A helical minibinder against a bacterial GNAT family N-acetyltransferase

The starting design is a 74-residue minibinder that lays two helices across the strands of its target, a bacterial GNAT family N-acetyltransferase. Nothing here is measured; every structure and outcome is a computed prediction.

Target sequence: MEKVDLVFDPDNAKAAEYVRDRLSSFNAARTGDEGFYPCNIFLKGEKRETLGGLLGYVWGGWLFVAILWVDEALRGQGHATRLMEAAEDYARQRRCHSAYLDTHSWQARPFYEKRGYELFATLDGFPGEHKKFFLKKKLT

Starting binder sequence: MSEEEEEEEFEAIKRFFQEELDELAEKMSKAKNPEDWMALLAEYAEILEYFERFERNKGDPEAWRAVFEEFLKR

Computed backbone of the complex, before any changes:
Amino acid sequence: MEKVDLVFDPDNAKAAEYVRDRLSSFNAARTGDEGFYPCNIFLKGEKRETLGGLLGYVWGGWLFVAILWVDEALRGQGHATRLMEAAEDYARQRRCHSAYLDTHSWQARPFYEKRGYELFATLDGFPGEHKKFFLKKKLT
Amino acid sequence: MSEEEEEEEFEAIKRFFQEELDELAEKMSKAKNPEDWMALLAEYAEILEYFERFERNKGDPEAWRAVFEEFLKR
């Protein structure tokens, strides 16, 4: 019986890539590669500078929104709403039924709730006195 | 150092961050699975955090230079 050791090695990019590739292959064999699509949407200025964006993807019938950011000078002008609406429309075109995201307690949870997102999980101590919220929304 | 030279340096570093983020976004747009996409996202998020700190300090050359130096040593 072969011995197996645990090794703490946070700088091993090759091993990390190998592990990711093995998981990706396993998932593809069960679900296929069909249906994964990046969803990156940007606000561009007149000089083509990036002034905001939404980074996410669709997979498995869900839109995941990982980052929503708008330059401080442009906040409060409806741009975050425009980005979310564009992502949700794209997800609907790809036949997604739902969307989910996470946000911290010091961020704009009410913004997402106004848009129909509902809390379904909370992590306490993230960090300290703060919390991490997980929100979801039906798109259909 | 003159205000004009500081402004030119600030804008050059700003463009550097923007180009790094644009390059990562392009790689993410070509990702073939969620796992590879998430790995690129982690890098994007880190750089975006440095960029926001850099820009937030625009009126303070000592501060925004310190942010950029920290980024280069990461």

The binder's first helix meets target Phe42, Lys44, Thr50 and Leu55. Its second helix supplies most of the interface, running from the target helix bearing Arg20 and Ser24, across Tyr57 and Leu55, to Trp69. Each variant is made from the running best and compared with it.

The first variant puts leucine in place of Lys14, serine in place of Asn33 and tyrosine in place of Trp37. Lys14 has no lasting target contact, loop residue Asn33 hydrogen-bonds to target Ser24, and Trp37, on the second helix, covers target Phe36, Pro38, Leu55, Gly56, Tyr57 and Ala66. Together the mutations greatly improve predicted binding, and all are carried forward. Tyr37 gives up target Leu55 and Ala66 but hydrogen-bonds to Asn40 and the Gly56 backbone, suggesting a site suited to a ring with a polar tip. Ser33 keeps the bond to target Ser24, Leu14 makes no steady contact, and binder Gln18 gains contacts.

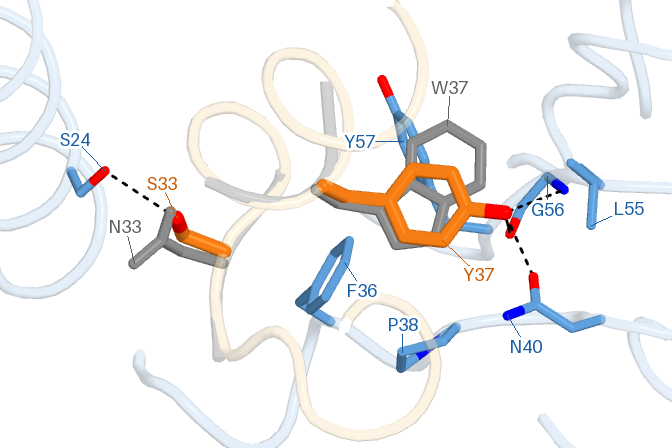
Tyrosine in place of Trp37 and serine in place of Asn33 near target Ser24, Asn40 and Gly56, with old side chains gray, new ones orange and target residues blue. Dashes in these pictures mark polar contacts in a single prediction; a bond that most other predictions lack is treated as absent in the text.

Serine goes in place of Gln18, a first-helix residue that lies against target Glu49 and Thr50 and hydrogen-bonds to the latter's backbone. This binder is predicted to underperform the running best. Serine holds none of those contacts, probably because it is too short.

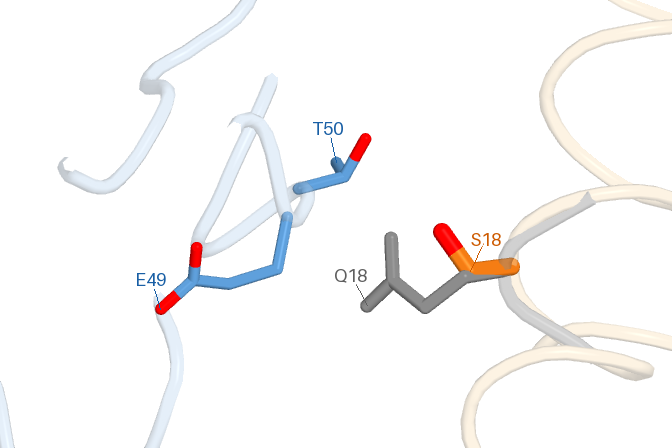
Serine in place of Gln18, beside target Glu49 and Thr50.

Asparagine returns in place of Ser33, which hydrogen-bonds to target Ser24. Once it is in the sequence, affinity is expected to be about the same. Asparagine still touches Ser24, though both it and binder Glu35 lack hydrogen bonds there. Serine therefore seems to contribute little to the earlier gain.

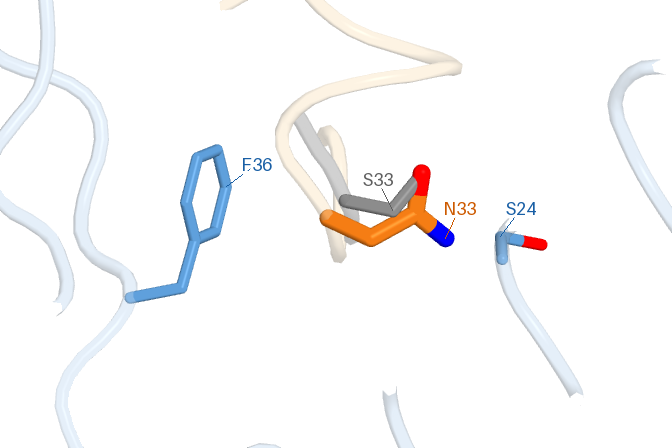
Asparagine in place of Ser33, with target Ser24 and Phe36.

Isoleucine goes in place of Ala25, which rests on target Phe42 from the first helix. The predicted effect on binding is unfavorable. Isoleucine also reaches target Leu55, while binder Gln18 loses its contacts. The branched side chain may shift a helix that alanine allows to sit close.

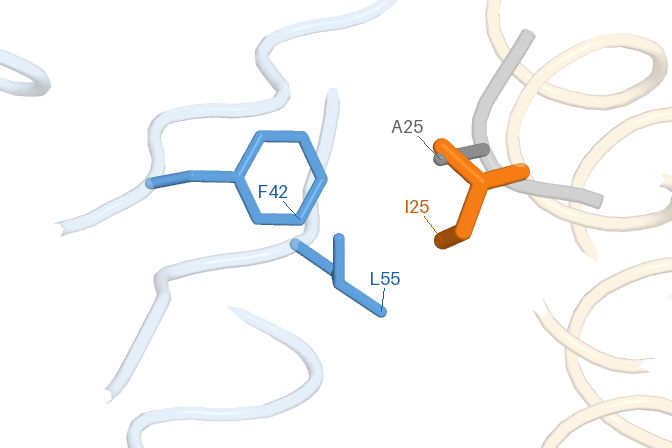
Isoleucine in place of Ala25, with target Phe42 and Leu55.

The next variant has glutamate in place of Asp22, aspartate in place of Met28 and arginine in place of Pro34. Asp22 bonds to target Lys44 and Thr50, Met28 touches target Leu55, and Pro34 nestles among target Phe36, Tyr57 and Trp59. Should the binder carry all three, its predicted affinity falls sharply. No reliable bound arrangement emerges. Charges at two hydrophobic contacts are a plausible cause, but no single mutation can be blamed.

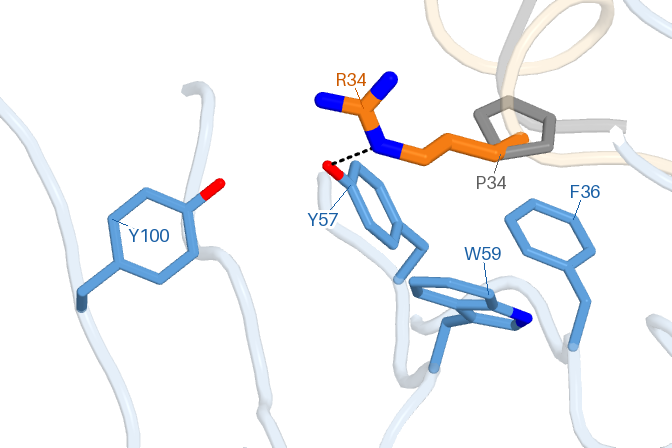
Arginine in place of Pro34, with target Phe36, Tyr57 and Trp59.

Consider glutamine in place of Lys32, a loop residue that only grazes target Phe36. The mutation tends to leave modelled binding alone. Glutamine is just as peripheral, so the positive charge appears dispensable.

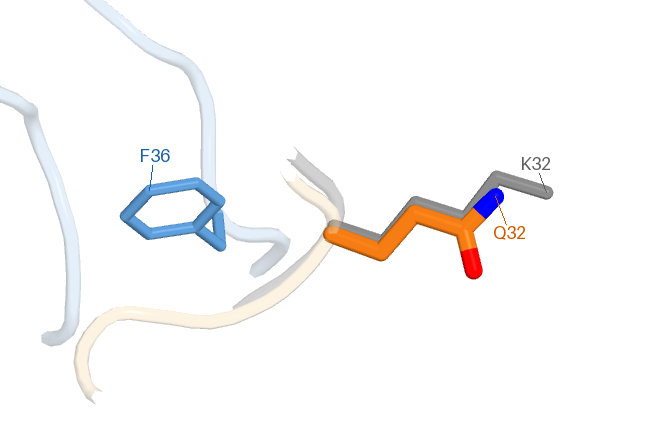
Glutamine in place of Lys32, near target Phe36.

Histidine goes in place of Tyr44, which leans on target Leu55 from the second helix. This binder falls far short of the running best in predicted binding. Histidine still meets Leu55, while binder Gln18 disengages. A smaller, more polar ring may cover this hydrophobic surface poorly, though the contacts hardly explain so large a loss.

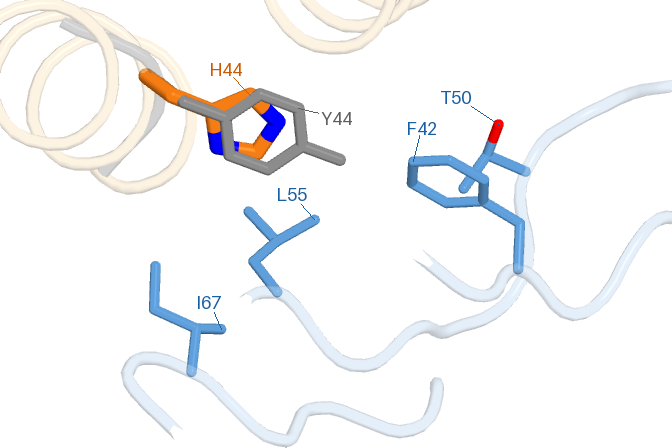
Histidine in place of Tyr44, with target Phe42, Leu55 and Ile67.

Tryptophan returns in place of Tyr37, the hydrogen-bond partner of target Asn40 and Gly56. Once it is restored, computed affinity is lower. The larger ring regains target Leu55 and Ala66 but forms neither bond. This reversal isolates tyrosine as a contributor to the first gain and suggests that its hydroxyl is worth more than extra ring surface.

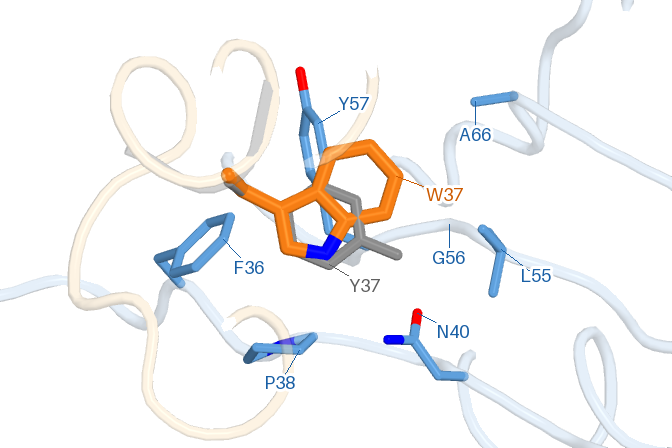
Tryptophan in place of Tyr37, with target Asn40, Leu55, Gly56 and Ala66.

Another variant combines lysine in place of Ala31, aspartate in place of Tyr37 and glycine in place of Glu55. Loop residue Ala31 skims target Phe36 and Pro38, Tyr37 fills the site by target Asn40, and Glu55 lies near the like charge of target Asp71. The prediction is strongly unfavorable. Asp37 retains only target Phe36 and Tyr57, and binder Met28, Met38 and Leu41 lose hydrophobic contacts. Lys31 stays marginal and Gly55 has no partner. The missing ring is a likely cause, although it is not isolated.

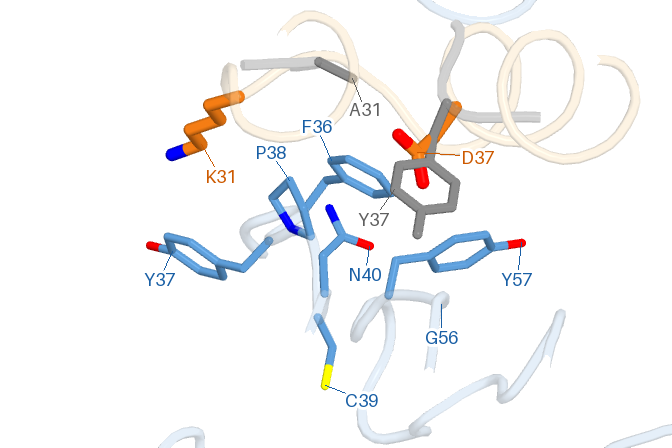
Aspartate in place of binder Tyr37 and lysine in place of Ala31, with target Phe36, Pro38, Asn40 and Tyr57.

Arginine in place of Glu55 reverses the second-helix charge facing target Asp71. Should the binder carry it, affinity is expected to hold roughly steady. A salt bridge to Asp71 does form, but the cost of ordering and desolvating arginine may offset the attraction.

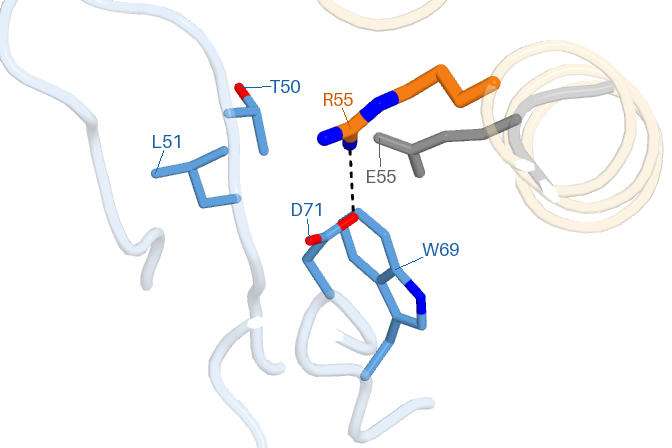
Arginine in place of Glu55, with target Trp69 and Asp71.

Consider tyrosine in place of Ala31, at the fringe of target Phe36 and Pro38. It greatly worsens predicted binding. The ring gains no firm contact, while binder Gln18 loses target Thr50 and binder Glu35 loses target Arg20. The loop may be unable to take such bulk without disturbing the flanking helices.

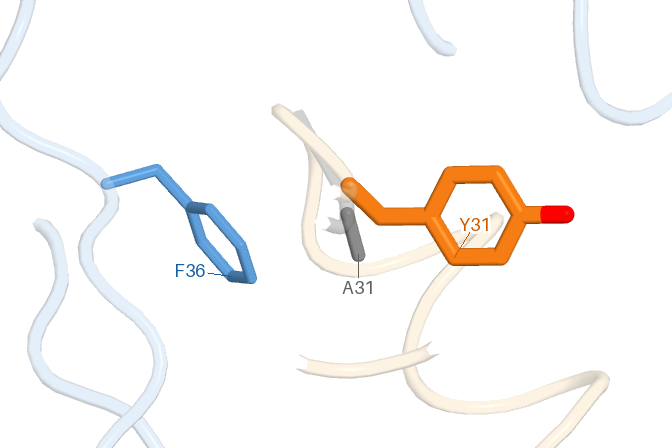
Tyrosine in place of Ala31, near target Phe36.

Phenylalanine goes in place of Ala25, the small neighbor of target Phe42. This binder is predicted to underperform the running best by a wide margin. The ring touches target Asn40 as well as Phe42, and binder Gln18 again disengages. As with isoleucine, an added contact accompanies a poorer result, implying that there is little room here.

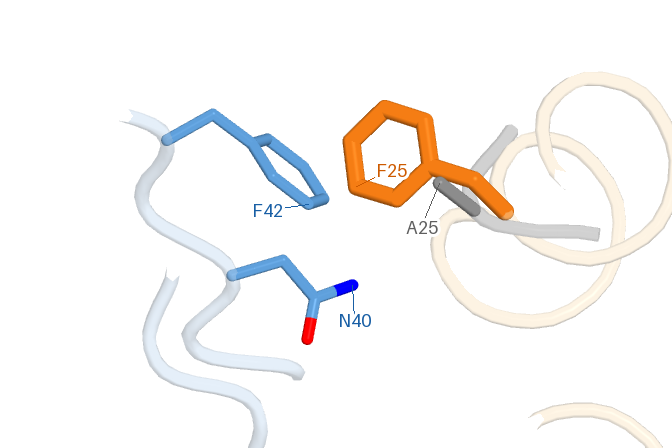
Phenylalanine in place of Ala25, with target Asn40 and Phe42.

Alanine goes in place of Leu41, which presses on target Leu55, Ala66 and Ile67 from the second helix. With alanine in the sequence, predicted affinity is higher, and this variant becomes the running best. Ala41 itself makes only faint contact, but its neighbors gain: Tyr37 reaches target Leu55, Met38 target Ala66, and Tyr44 target Ile67. Removing bulk probably lets the helix settle against the strands. Binder Gln18 loosens here too, so that change alone cannot explain the earlier losses.

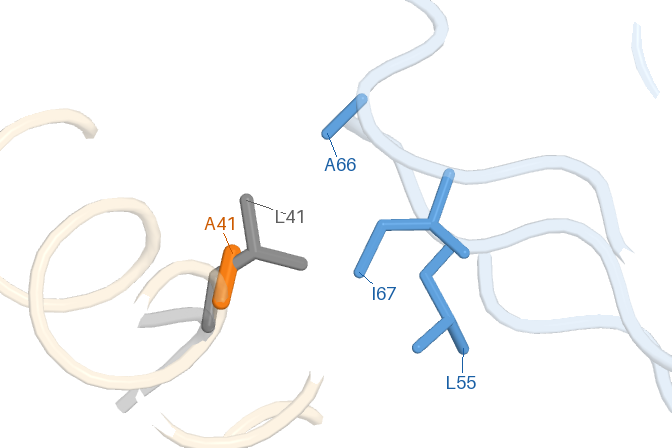
Alanine in place of Leu41, with target Leu55, Ala66 and Ile67.

On this new background, asparagine again goes in place of Ser33, the partner of target Ser24. The computed effect is neutral. As before, simple contact replaces the hydrogen bond, which appears to matter little.

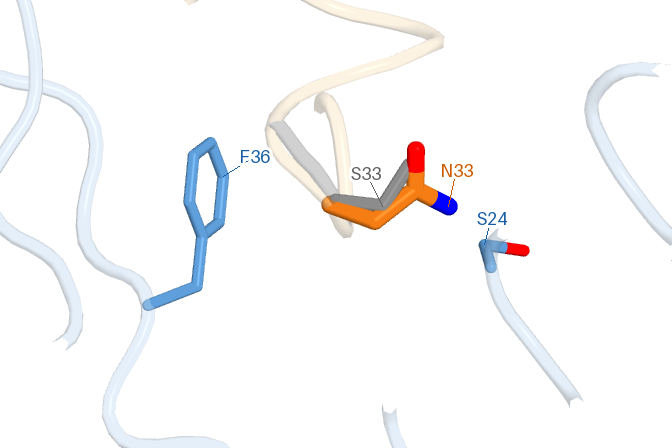
Asparagine in place of Ser33, near target Ser24 and Phe36.

The next variant has aspartate in place of Met38, leucine in place of Ala41 and serine in place of Glu52, all on the second helix. Met38 lies on target Tyr57, Phe64 and Ala66, Ala41 brushes target Ala66 and Ile67, and Glu52 bonds to target Trp69 and Arg75. Should the binder carry these, its modelled affinity drops steeply. Asp38 scarcely reaches target Tyr57, Ser52 loses its partners, and Leu41 presses on target Ala66 and Ile67 as Tyr37 leaves target Leu55. Leucine is already disfavored here, and the lost hydrophobic cover and salt bridge may add to its cost.

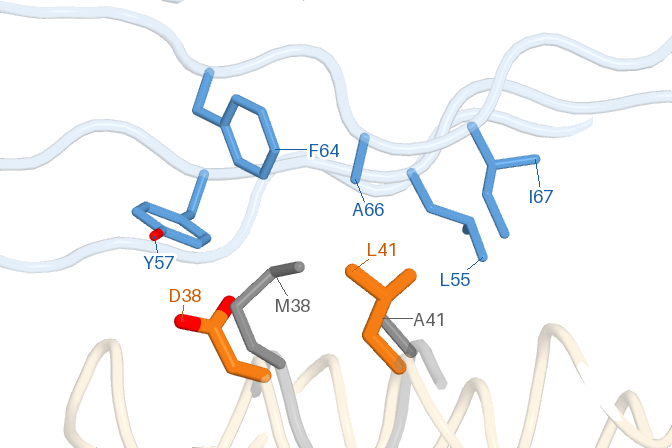
Aspartate in place of Met38 and leucine in place of Ala41, with target Tyr57, Phe64, Ala66 and Ile67.

Consider arginine in place of Lys32, at the edge of target Phe36. It leaves predicted binding essentially alone. Arginine engages no further than lysine or glutamine, consistent with a tolerant, exposed position.

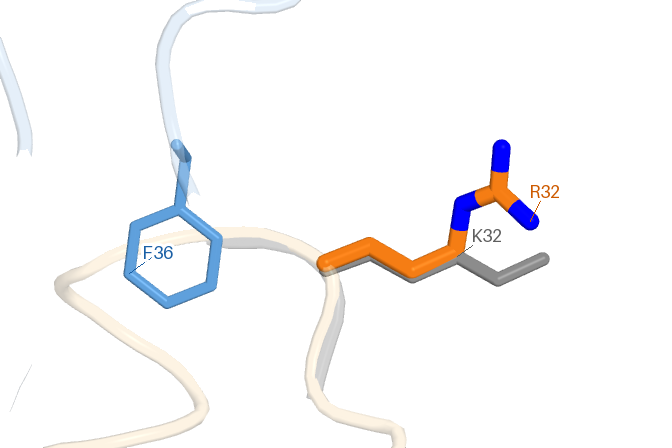
Arginine in place of Lys32, near target Phe36.

Isoleucine in place of Ala31 comes with tryptophan in place of Tyr37 and glycine in place of Met38. Ala31 borders target Phe36 and Pro38, Tyr37 bonds to target Asn40 and Gly56, and Met38 covers target Tyr57, Phe64 and Ala66. This binder trails the running best greatly in predicted binding. Ile31 stays peripheral, Trp37 lacks the hydrogen bonds, and Gly38 leaves its patch bare. Tryptophan is unfavorable alone on the earlier background, and glycine may also weaken the helix, but their shares cannot be separated.

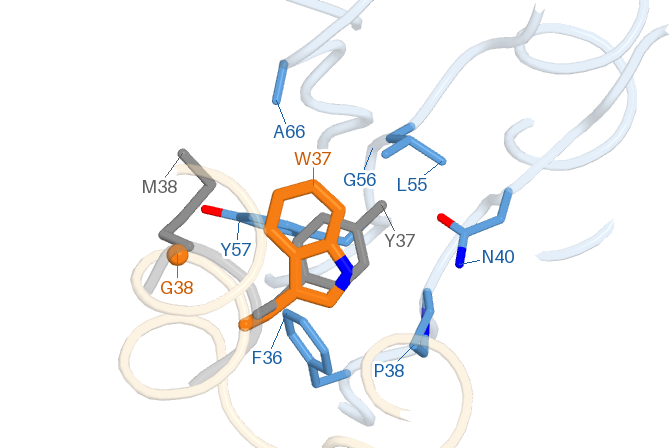
Tryptophan in place of Tyr37 and glycine in place of Met38, with target Asn40, Gly56, Tyr57 and Ala66.

Aspartate in place of Gln18 comes with asparagine in place of Met28 and leucine in place of Lys32. Gln18 now only skirts target Glu49 and Thr50, Met28 rests on target Leu55, and Lys32 grazes target Phe36. Once all three are present, expected affinity is much lower. Asp18 meets target Glu49 and bonds to the Thr50 backbone, Asn28 trades target Leu55 for a hydrogen bond to Asn40, and binder Asp22 regains a salt bridge to target Lys44. Leu32 remains marginal. The new polar bonds may fail to repay lost hydrophobic contact and like charges brought together.

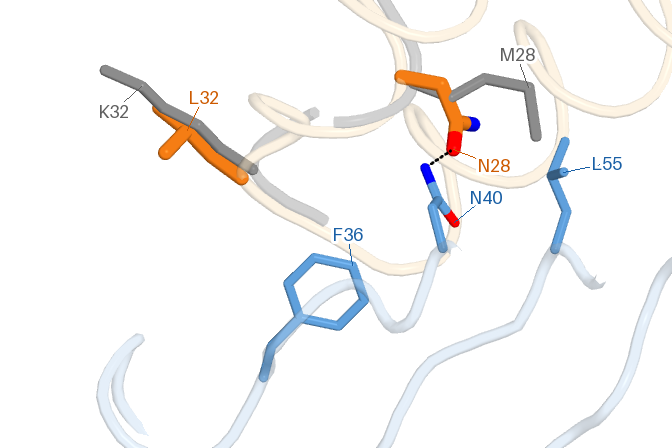
Asparagine in place of Met28 and leucine in place of Lys32, with target Phe36, Asn40 and Leu55.

The best design overall carries Leu14, Ser33, Tyr37 and Ala41. Its interface is modelled with confidence, and it is predicted to bind far better than the start.

Final binder sequence: MSEEEEEEEFEAILRFFQEELDELAEKMSKAKSPEDYMALAAEYAEILEYFERFERNKGDPEAWRAVFEEFLKR

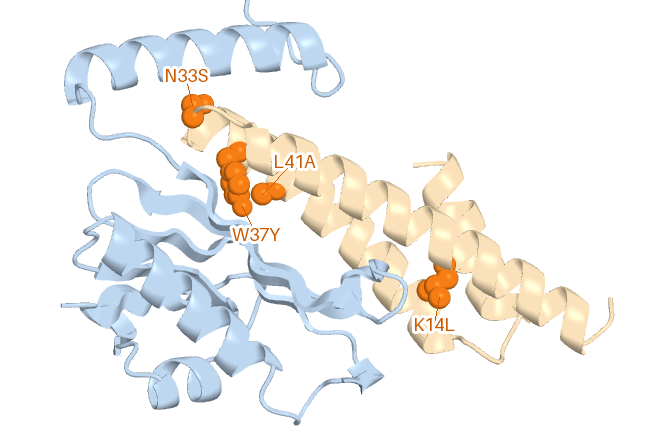
The final complex, with the target pale blue, the binder pale orange and side chains that differ from the start as orange spheres.

The predictions favor a binder that fits closely over the target's hydrophobic strands. The clearest preferences are tyrosine at binder position 37, combining ring contact with hydrogen bonds to target Asn40 and Gly56, tyrosine over histidine at 44, and small alanines at 25, 31 and 41. Glutamine is preferred to serine at 18, at least alongside Leu41. Binder Met28, Pro34 and Met38 supply hydrophobic contact, and Asp22 and Glu52 polar anchors, though support for these comes only from combined mutations. Binder positions 32, 33 and 55 tolerate the single mutations tried. The predictions disfavor added bulk where the helices and loop approach the target, and charged or small polar residues over its hydrophobic surface, even when a new contact appears in exchange.